# Editing a minibinder against a ProQ/FinO domain-containing protein

A helical methionine lay at the heart of the site on the target, a ProQ/FinO domain-containing protein from Enterobacterales. Its flexible, nonpolar side chain belonged to a hydrophobic patch bordered by arginines and polar loops. The binder was a helical miniprotein of 70 residues.

Target sequence: METTTPVTHHASKATTRKNRAQRLLIKELFPALFQGNHPLPMKNGIKDDMLTQIVRRGLDISEEKLQQSLRACCCSQVYQMRIINSRARRDIDGKPVEPISLEDKKHAWRRICKYRKENGLKPLQNPLKSKKNQHAATKKKGPGINPQKTNA

Starting binder sequence: SLEEEDEDEAGVSPELAAAVFAILDAFTAEFYKNLPDELDEEEDFKMMLAFMKMKNKLKRYLFKQAKKAQ

Co-folded model of the target and the binder:
């Protein structure tokens, strides 16, 4: 096979391996939150639930290691896309327990766009903007424009 | 009983919608099993985006059809 891999140099191989290992640690402990090696959107407060289970199960996992591993799950592009693409966040048993707000989806999209810009990738069409949403936003713009719609 | 074509505005039964959602869930799981850990290749990113759009459109369609059947 004579396929030259296009060069994409945004993350080091060591960083990629570390992030995968951290995600797989979470998968080993809480497999109901995963499809393959990729986490489902997790409920707010999932860290505290996991800490409770770590103690209950007698596992030797520090809070710092758990936090780092959860960060590796949540910062992945696949996770950000899953936030946009899903209706609900899941508890440690994989049960849908709360909706994903439009604001959370907008935040996830901003993170994807930031990653792509930092890595020289071309912009993508925003999947959260539909003709219905654009028309509704135009109607809402009436005379009371609010330019301080915060964006962090 | 009459043919399905006579009820093009009748919607989709809740049982059919649930079955299609279950198939989509199984397909989604298999899709993510084969997805790379990082979306560094543009083709992989585009494929995930296309999958997301298709799944959203189908879920919206089925949701509307199930509401009509109520």
């Amino acid at each position: 096979m004579e396929t030259t891999t296009p060069v994409t140099h945004h993350a080091s191989k060591a960083t990629t391996r570390k992030n995968r290992a951290q995600r797989l640690l979470i998968k080993e402990l809480f497999p109901a939150l995963f499809q393959g090696n990729h986490p489902l959107p997790m409920k707010n407060g999932i860290k505290d639930d996991m800490l409770t289970q770590i103690v209950r199960r007698g596992l030797d996992i520090s809070e710092e290691k758990l936090q780092q591993s959860l960060r590796a799950c949540c910062c992945s592009q696949v996770y950000q896309m899953r936030i946009i693409n899903s209706r609900a966040r899941r508890d440690i048993d994989g049960k849908p327990v709360e909706p994903i707000s439009l604001e959370d989806k907008k935040h996830a999209w901003r993170r994807i766009c930031k990653y792509r810009k930092e890595n020289g990738l071309k912009p993508l069409q925003n999947p959260l903007k539909s003709k219905k949403n654009q028309h509704a936003a135009t109607k809402k713009k009436g005379p009371g424009i609010n330019p301080q719609k915060t964006n962090a | 009983s009459l043919e399905e074509e006579d009820e093009d505005e009748a919607g989709v039964s809740p049982e059919l919608a649930a079955a299609v959602f279950a198939i989509l869930d199984a397909f989604t799981a298999e899709f993510y099993k084969n997805l790379p850990d990082e979306l560094d290749e543009e083709e992989d990113f585009k494929m995930m985006l296309a999958f997301m759009k298709m799944k959203n459109k189908l879920k919206r369609y089925l949701f509307k059809q199930a509401k009509k059947a109520q």

All structures and binding effects described here were predicted by computation, and none was measured.

In the starting design, Phe45, Met48, Leu49 and Met52 of the binder's third helix gathered around that methionine, target Met81. Tyr32, on the second helix, lay against target Gln35, Val78 and Arg82. The loop between these helices hydrogen-bonded to target His38, while its Asp37 and Glu38 formed salt bridges with target Arg20 and Arg23. Each variant was built on and compared with the current lead, initially this design. All edits were to the binder.

## Tyr32 to Lys

Changing Tyr32 to Lys was predicted to impair binding. The ring had rested on target Gln35, Val78 and Arg82, and without it the binder could not be placed reliably. Lysine probably offered too little flat surface and brought an unwelcome positive charge near the arginine.

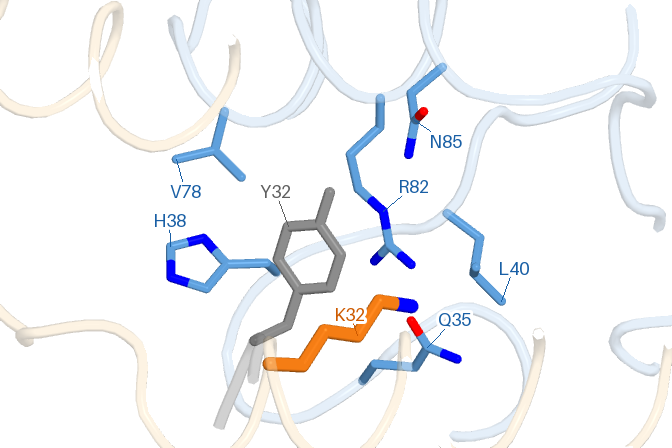
Tyr32 to Lys is overlaid on the earlier pose, with the old side chain gray, the new one orange and target residues, including Gln35, Val78 and Arg82, blue. Here and below, any dashes link polar atoms that lie close in one sampled model; the discussion ignores those that don't recur across predictions.

## Leu35 to His

Computed binding went down sharply when Leu35 became His. This loop residue had touched target Val78 and hydrogen-bonded through its backbone to target His38. The variant gave no dependable binding geometry, but a polar imidazole was plausibly a poor partner for valine.

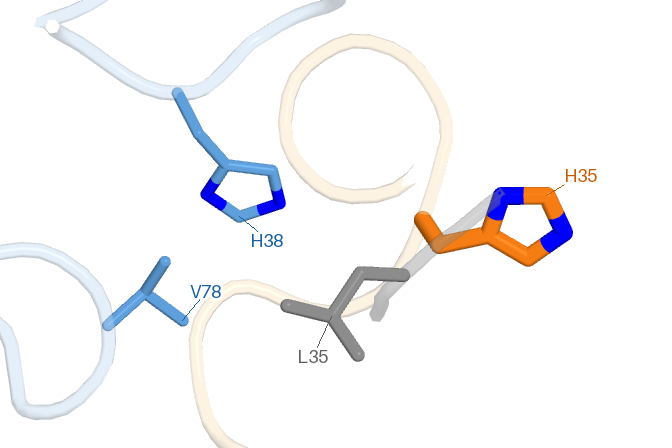
Leu35 to His is overlaid on the earlier pose beside target His38 and Val78.

## Tyr32 to Arg

Tyr32 to Arg lowered computed binding and left the binder's placement uncertain. Arginine has a planar tip that can stack, yet it fared as lysine had. The two results suggested that the surface around target Val78 and Arg82 preferred a neutral ring to a cation.

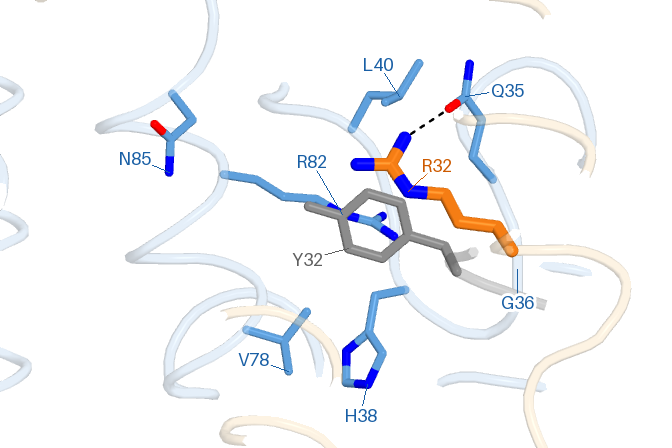
Tyr32 to Arg is shown among target residues including Gln35, His38, Val78 and Arg82.

## Leu49 to Tyr

Leu49 to Tyr was predicted to improve binding greatly. From the third helix, leucine had contacted target Met81 and Pro127. Tyrosine kept the methionine contact, reached target Trp109 and Leu124, and hydrogen-bonded to the backbone of target Gln125. A long ring with a polar tip apparently suited a hydrophobic surface edged by available backbone.

The binder also shifted, bringing its Phe21 against target Arg87 and giving its Asp37 new hydrogen bonds, although its Tyr32 left target Gln35. This variant became the current lead, and Tyr49 was carried forward.

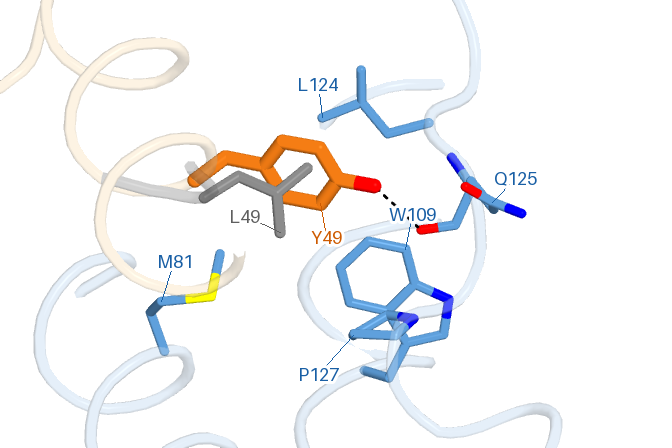
Leu49 to Tyr is shown with target Met81, Trp109, Leu124, Gln125 and Pro127.

## Phe21 to Val

With Phe21 changed to Val, computed binding fell steeply. The phenyl ring on the second helix had lain against target Arg87, whereas valine found no lasting partner. The binder moved, and its Lys55 lost a hydrogen bond to the backbone of target Asn85. Aromatic faces pair well with arginine, and valine was probably too short to substitute.

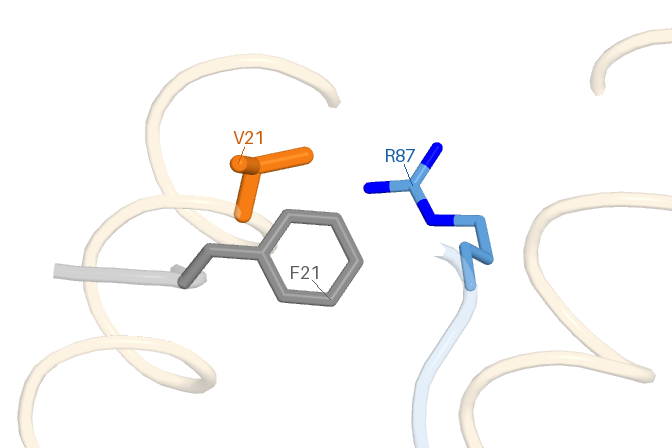
Phe21 to Val is shown beside target Arg87.

## Met48 to Leu

Replacing Met48 with Leu was predicted to impair binding. Either side chain reached target Val78 and Met81 from the third helix, but with leucine the binder shifted, separating its Phe21 from target Arg87 and its Phe45 from target Arg116. A branched side chain may have fitted less easily than pliable methionine.

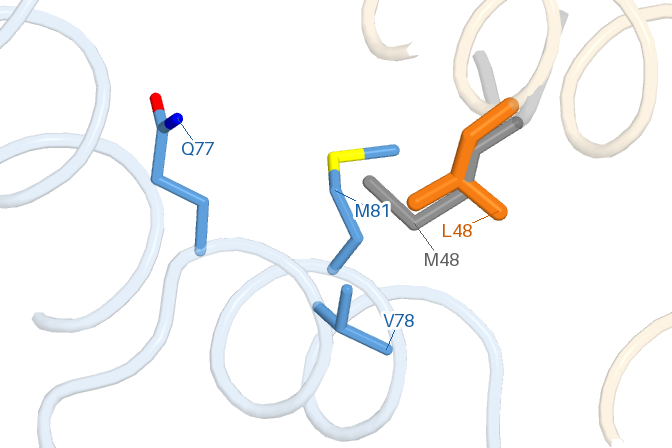
Met48 to Leu is shown with target Gln77, Val78 and Met81.

## Pro36 to Tyr and Met52 to His

Together, Pro36 to Tyr and Met52 to His sent computed binding far down. In the loop, Tyr36 leaned on target His38 in place of proline's backbone hydrogen bond. On the third helix, His52 kept target Met81, traded Pro127 for Ile84 and hydrogen-bonded to Asn85. Meanwhile binder Tyr32 lost target Val78 and Arg82. A looser loop or added polarity in the hydrophobic patch could have been responsible, but neither edit was tested alone.

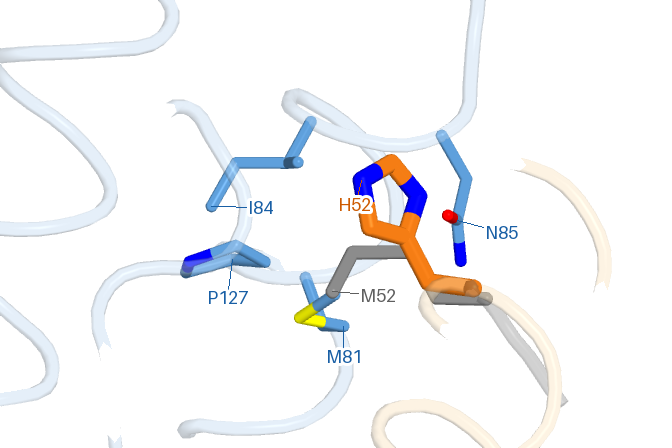
Met52 to His is shown with target Met81, Ile84, Asn85 and Pro127.

## Ser1 to Ala and Glu38 to Thr

Computed binding went down for Ser1 to Ala combined with Glu38 to Thr. The terminal residue had no stable target contact in either form. In the loop, threonine gave up the salt bridge to target Arg23 and only grazed target Thr16. Binder Asp37 took over that bridge, but binder Leu35 lost its hydrogen bond to target His38. Removal of the charge seemed the likelier cause, although the pairing left this open.

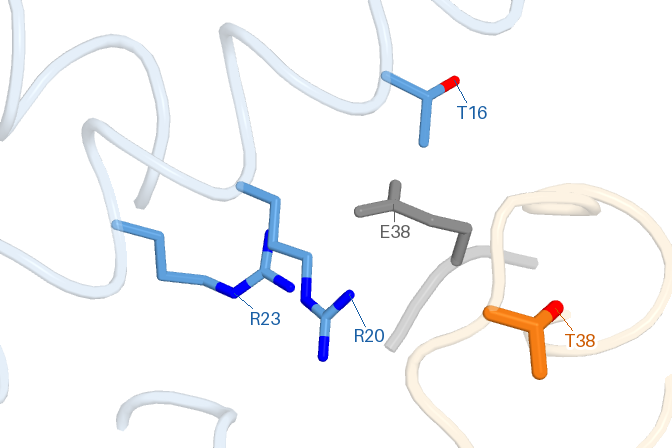
Glu38 to Thr is shown with target Thr16, Arg20 and Arg23.

## Glu7 to Asn

Glu7 to Asn left predicted binding essentially unchanged. Neither residue engaged the target consistently from this spot on the first helix, which probably made the charge dispensable. The edit was not kept.

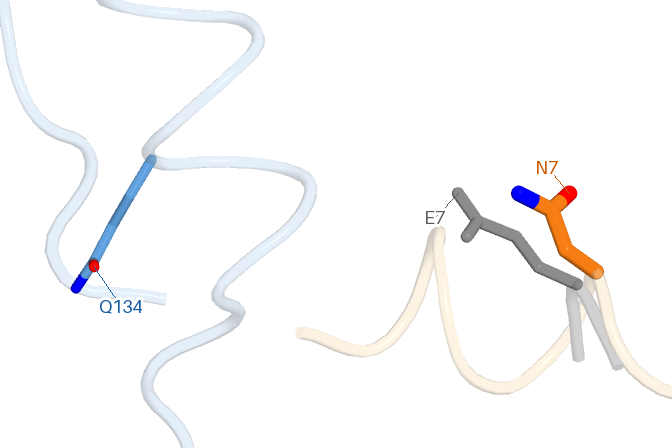
Glu7 to Asn is shown with target Gln134.

## Glu5 to Gln and Ala29 to Thr

The pair Glu5 to Gln and Ala29 to Thr was predicted to impair binding severely. Position 5, on the first helix, had no regular partner before or after. On the second helix, Thr29 retained alanine's contact with target Gln35 and added a hydrogen bond to it. These contacts did not explain the loss.

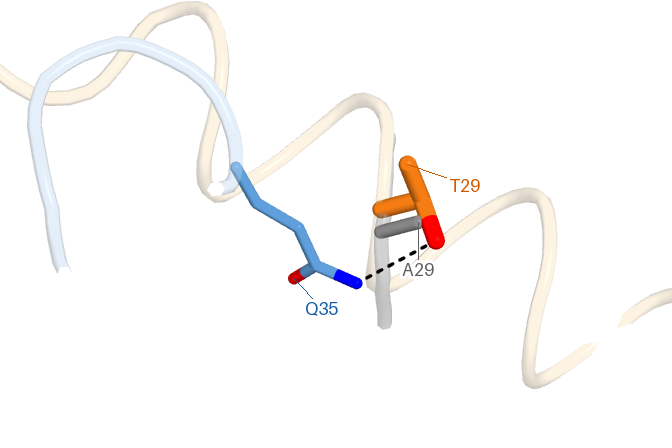
Ala29 to Thr is shown beside target Gln35.

## Phe45 to Val

A large drop in computed binding followed Phe45 to Val. This third-helix ring had nestled among target Gln77, Met81, Ile112, Arg116 and Leu124, and no trustworthy arrangement of the complex emerged without it. Valine presumably left much of that space empty, and it also favors helices less.

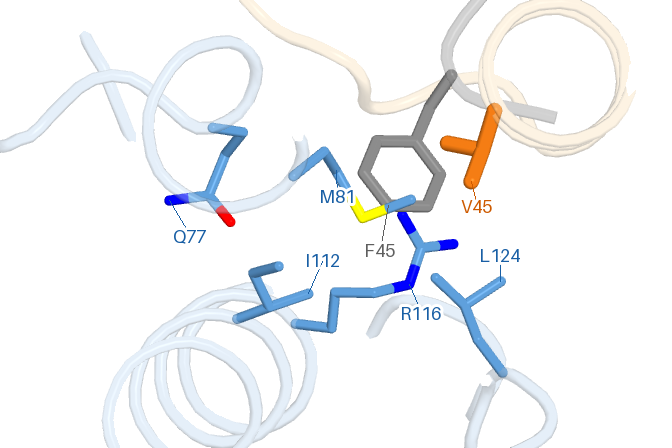
Phe45 to Val is shown with target Gln77, Met81, Ile112, Arg116 and Leu124.

## Ser1 to Trp

Predicted binding held about level when Ser1 became Trp. The binder shifted and the indole met target Pro99, where serine had lacked a steady partner. A contact made from a mobile chain end may be worth little, and the current lead kept its serine.

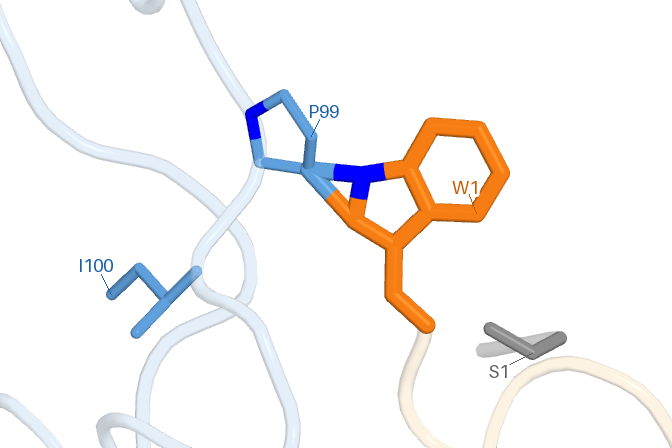
Ser1 to Trp is shown near target Pro99 and Ile100, with the earlier binder overlaid on the new pose.

## Met48 to Phe

Met48 to Phe was predicted to impair binding strongly. The ring still met target Val78 and Met81, but the binder was displaced. Its Phe45 lost target Arg116, its Phe21 lost target Arg87, and its Lys59 came close to the like charge of Arg87. As with leucine, the position seemed to have little room for a stiffer, wider side chain.

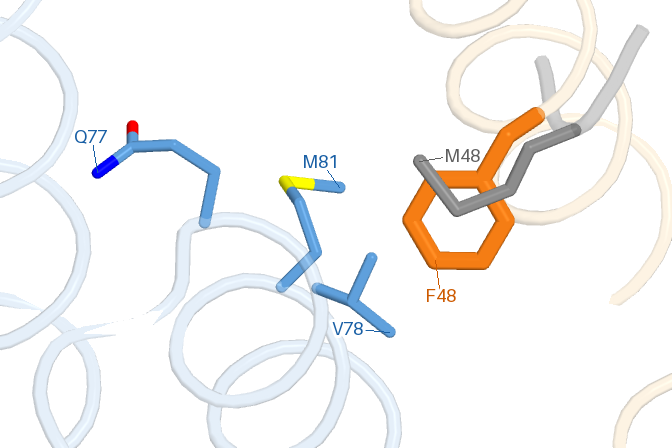
Met48 to Phe is shown with target Gln77, Val78 and Met81.

## Thr28 to Tyr

Computed binding went down markedly with Thr28 to Tyr. Threonine, on the second helix, had only brushed target Gln35 and Arg82, and tyrosine merely skimmed Gln35. In the altered complex, binder Tyr32 lost target Val78 and binder Leu35 lost target His38. The large ring probably disturbed its neighbors while contributing little itself.

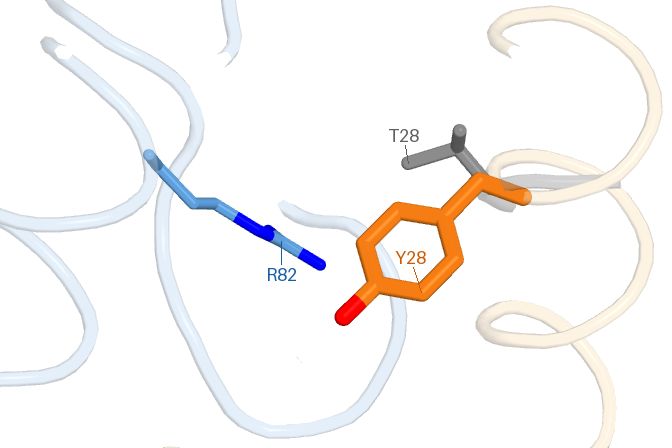
Thr28 to Tyr is shown beside target Arg82.

## Glu38 to Met

Exchanging Glu38 for Met cut predicted binding heavily. Glutamate had touched target Thr16 and paired with target Arg23, while methionine made only glancing contact with target Arg20. Binder Leu35 also came away from target His38 and Val78. Taken with the threonine variant, this suggested that the loop needed an acid facing the target's arginines.

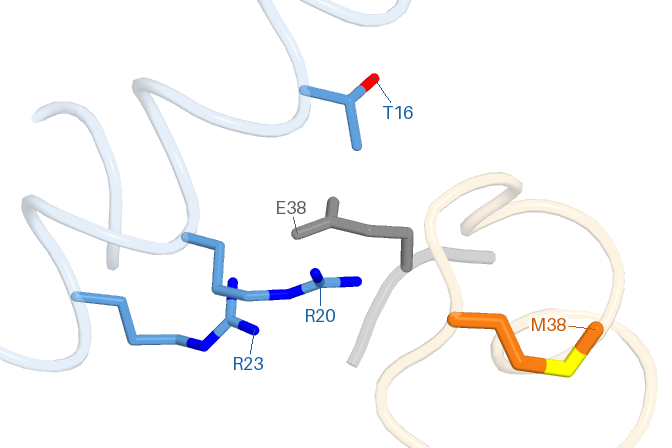
Glu38 to Met is shown with target Thr16, Arg20 and Arg23.

## Asp6 to Leu and Met48 to Ala

Computed binding went up when Asp6 to Leu was combined with Met48 to Ala. Both positions gave up contacts: Leu6, on the first helix, lost aspartate's salt bridge to target Arg87, and Ala48 scarcely reached target Val78 and Met81. The binder resettled, however, so that its Ser1 and Glu4 met target Ser130 and its Glu4 hydrogen-bonded to the backbone of target Lys131. Binder Tyr32 and Leu35 left target Val78.

A small residue at position 48 may have relieved crowding, consistent with the leucine and phenylalanine results, but neither edit could be credited alone. Both were carried forward in what became the current lead.

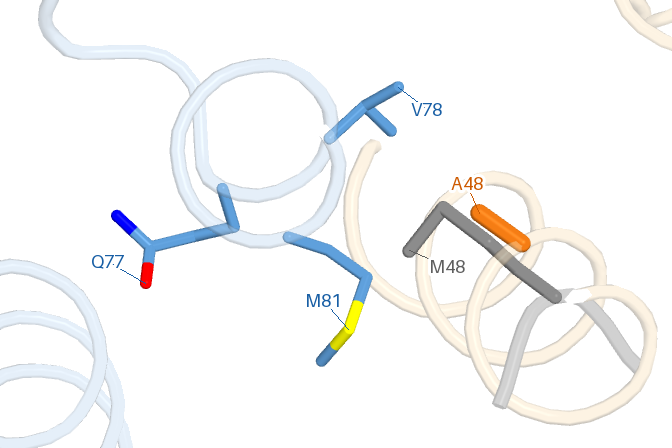
Met48 to Ala is shown with target Gln77, Val78 and Met81.

## Thr28 to Asp and Asp44 to Gln

Thr28 to Asp with Asp44 to Gln made no appreciable difference to predicted binding. Both positions stayed at the rim, Asp28 lightly touching target Gln35, Arg82 and Asn85, and Gln44, on the third helix, grazing target His38 and Val78. Some contacts lapsed elsewhere, including a hydrogen bond from binder Lys55 to target Asn85. Compact aspartate seemed easier to accommodate than tyrosine had been, but neither edit was retained.

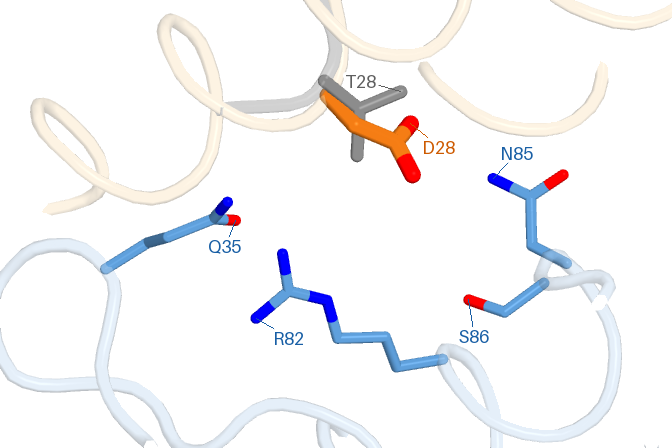
Thr28 to Asp is shown with target Gln35, Arg82, Asn85 and Ser86.

## The resulting design

The best design carried Asp6 to Leu, Met48 to Ala and Leu49 to Tyr, and was predicted to bind far better than the start. Its interface was modelled with confidence.

Final binder sequence: SLEEELEDEAGVSPELAAAVFAILDAFTAEFYKNLPDELDEEEDFKMAYAFMKMKNKLKRYLFKQAKKAQ

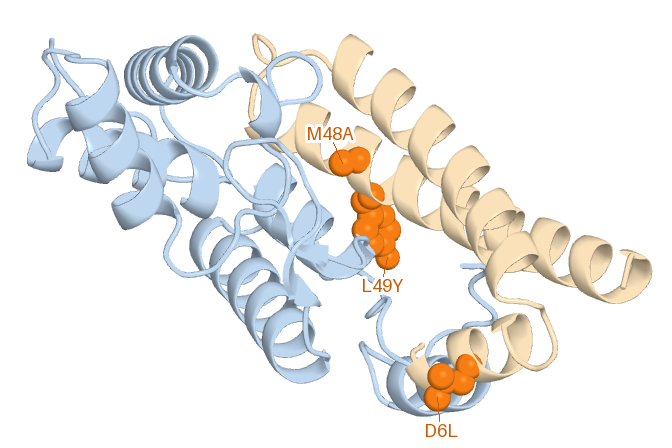
The final complex is shown with the target pale blue, the binder pale orange and the side chains that differ from the start as orange spheres.

## What this target wants from a binder

The predictions favored aromatic side chains at the binder's main anchors. Phe45 filled the patch around target Met81, while Tyr49 extended the interface to target Trp109 and the backbone of Gln125. Binder Tyr32 and Phe21 rested against target Arg82 and Arg87, respectively. In the binder's loop, the predictions favored nonpolar Leu35 beside target His38 and acidic Glu38 facing target Arg20 and Arg23. They also supported keeping binder Pro36 and Met52 and placing a small residue at position 48, though that evidence came from paired edits.

The changes to avoid, by the same predictions, were shrinking the rings at binder positions 21 and 45, putting a positive charge at 32, making 35 polar, neutralizing 38, and adding a large ring at 28 or a branched or aromatic side chain at 48. An extra contact alone did not ensure better computed binding, so each side chain had to be judged by how the whole binder settled around it.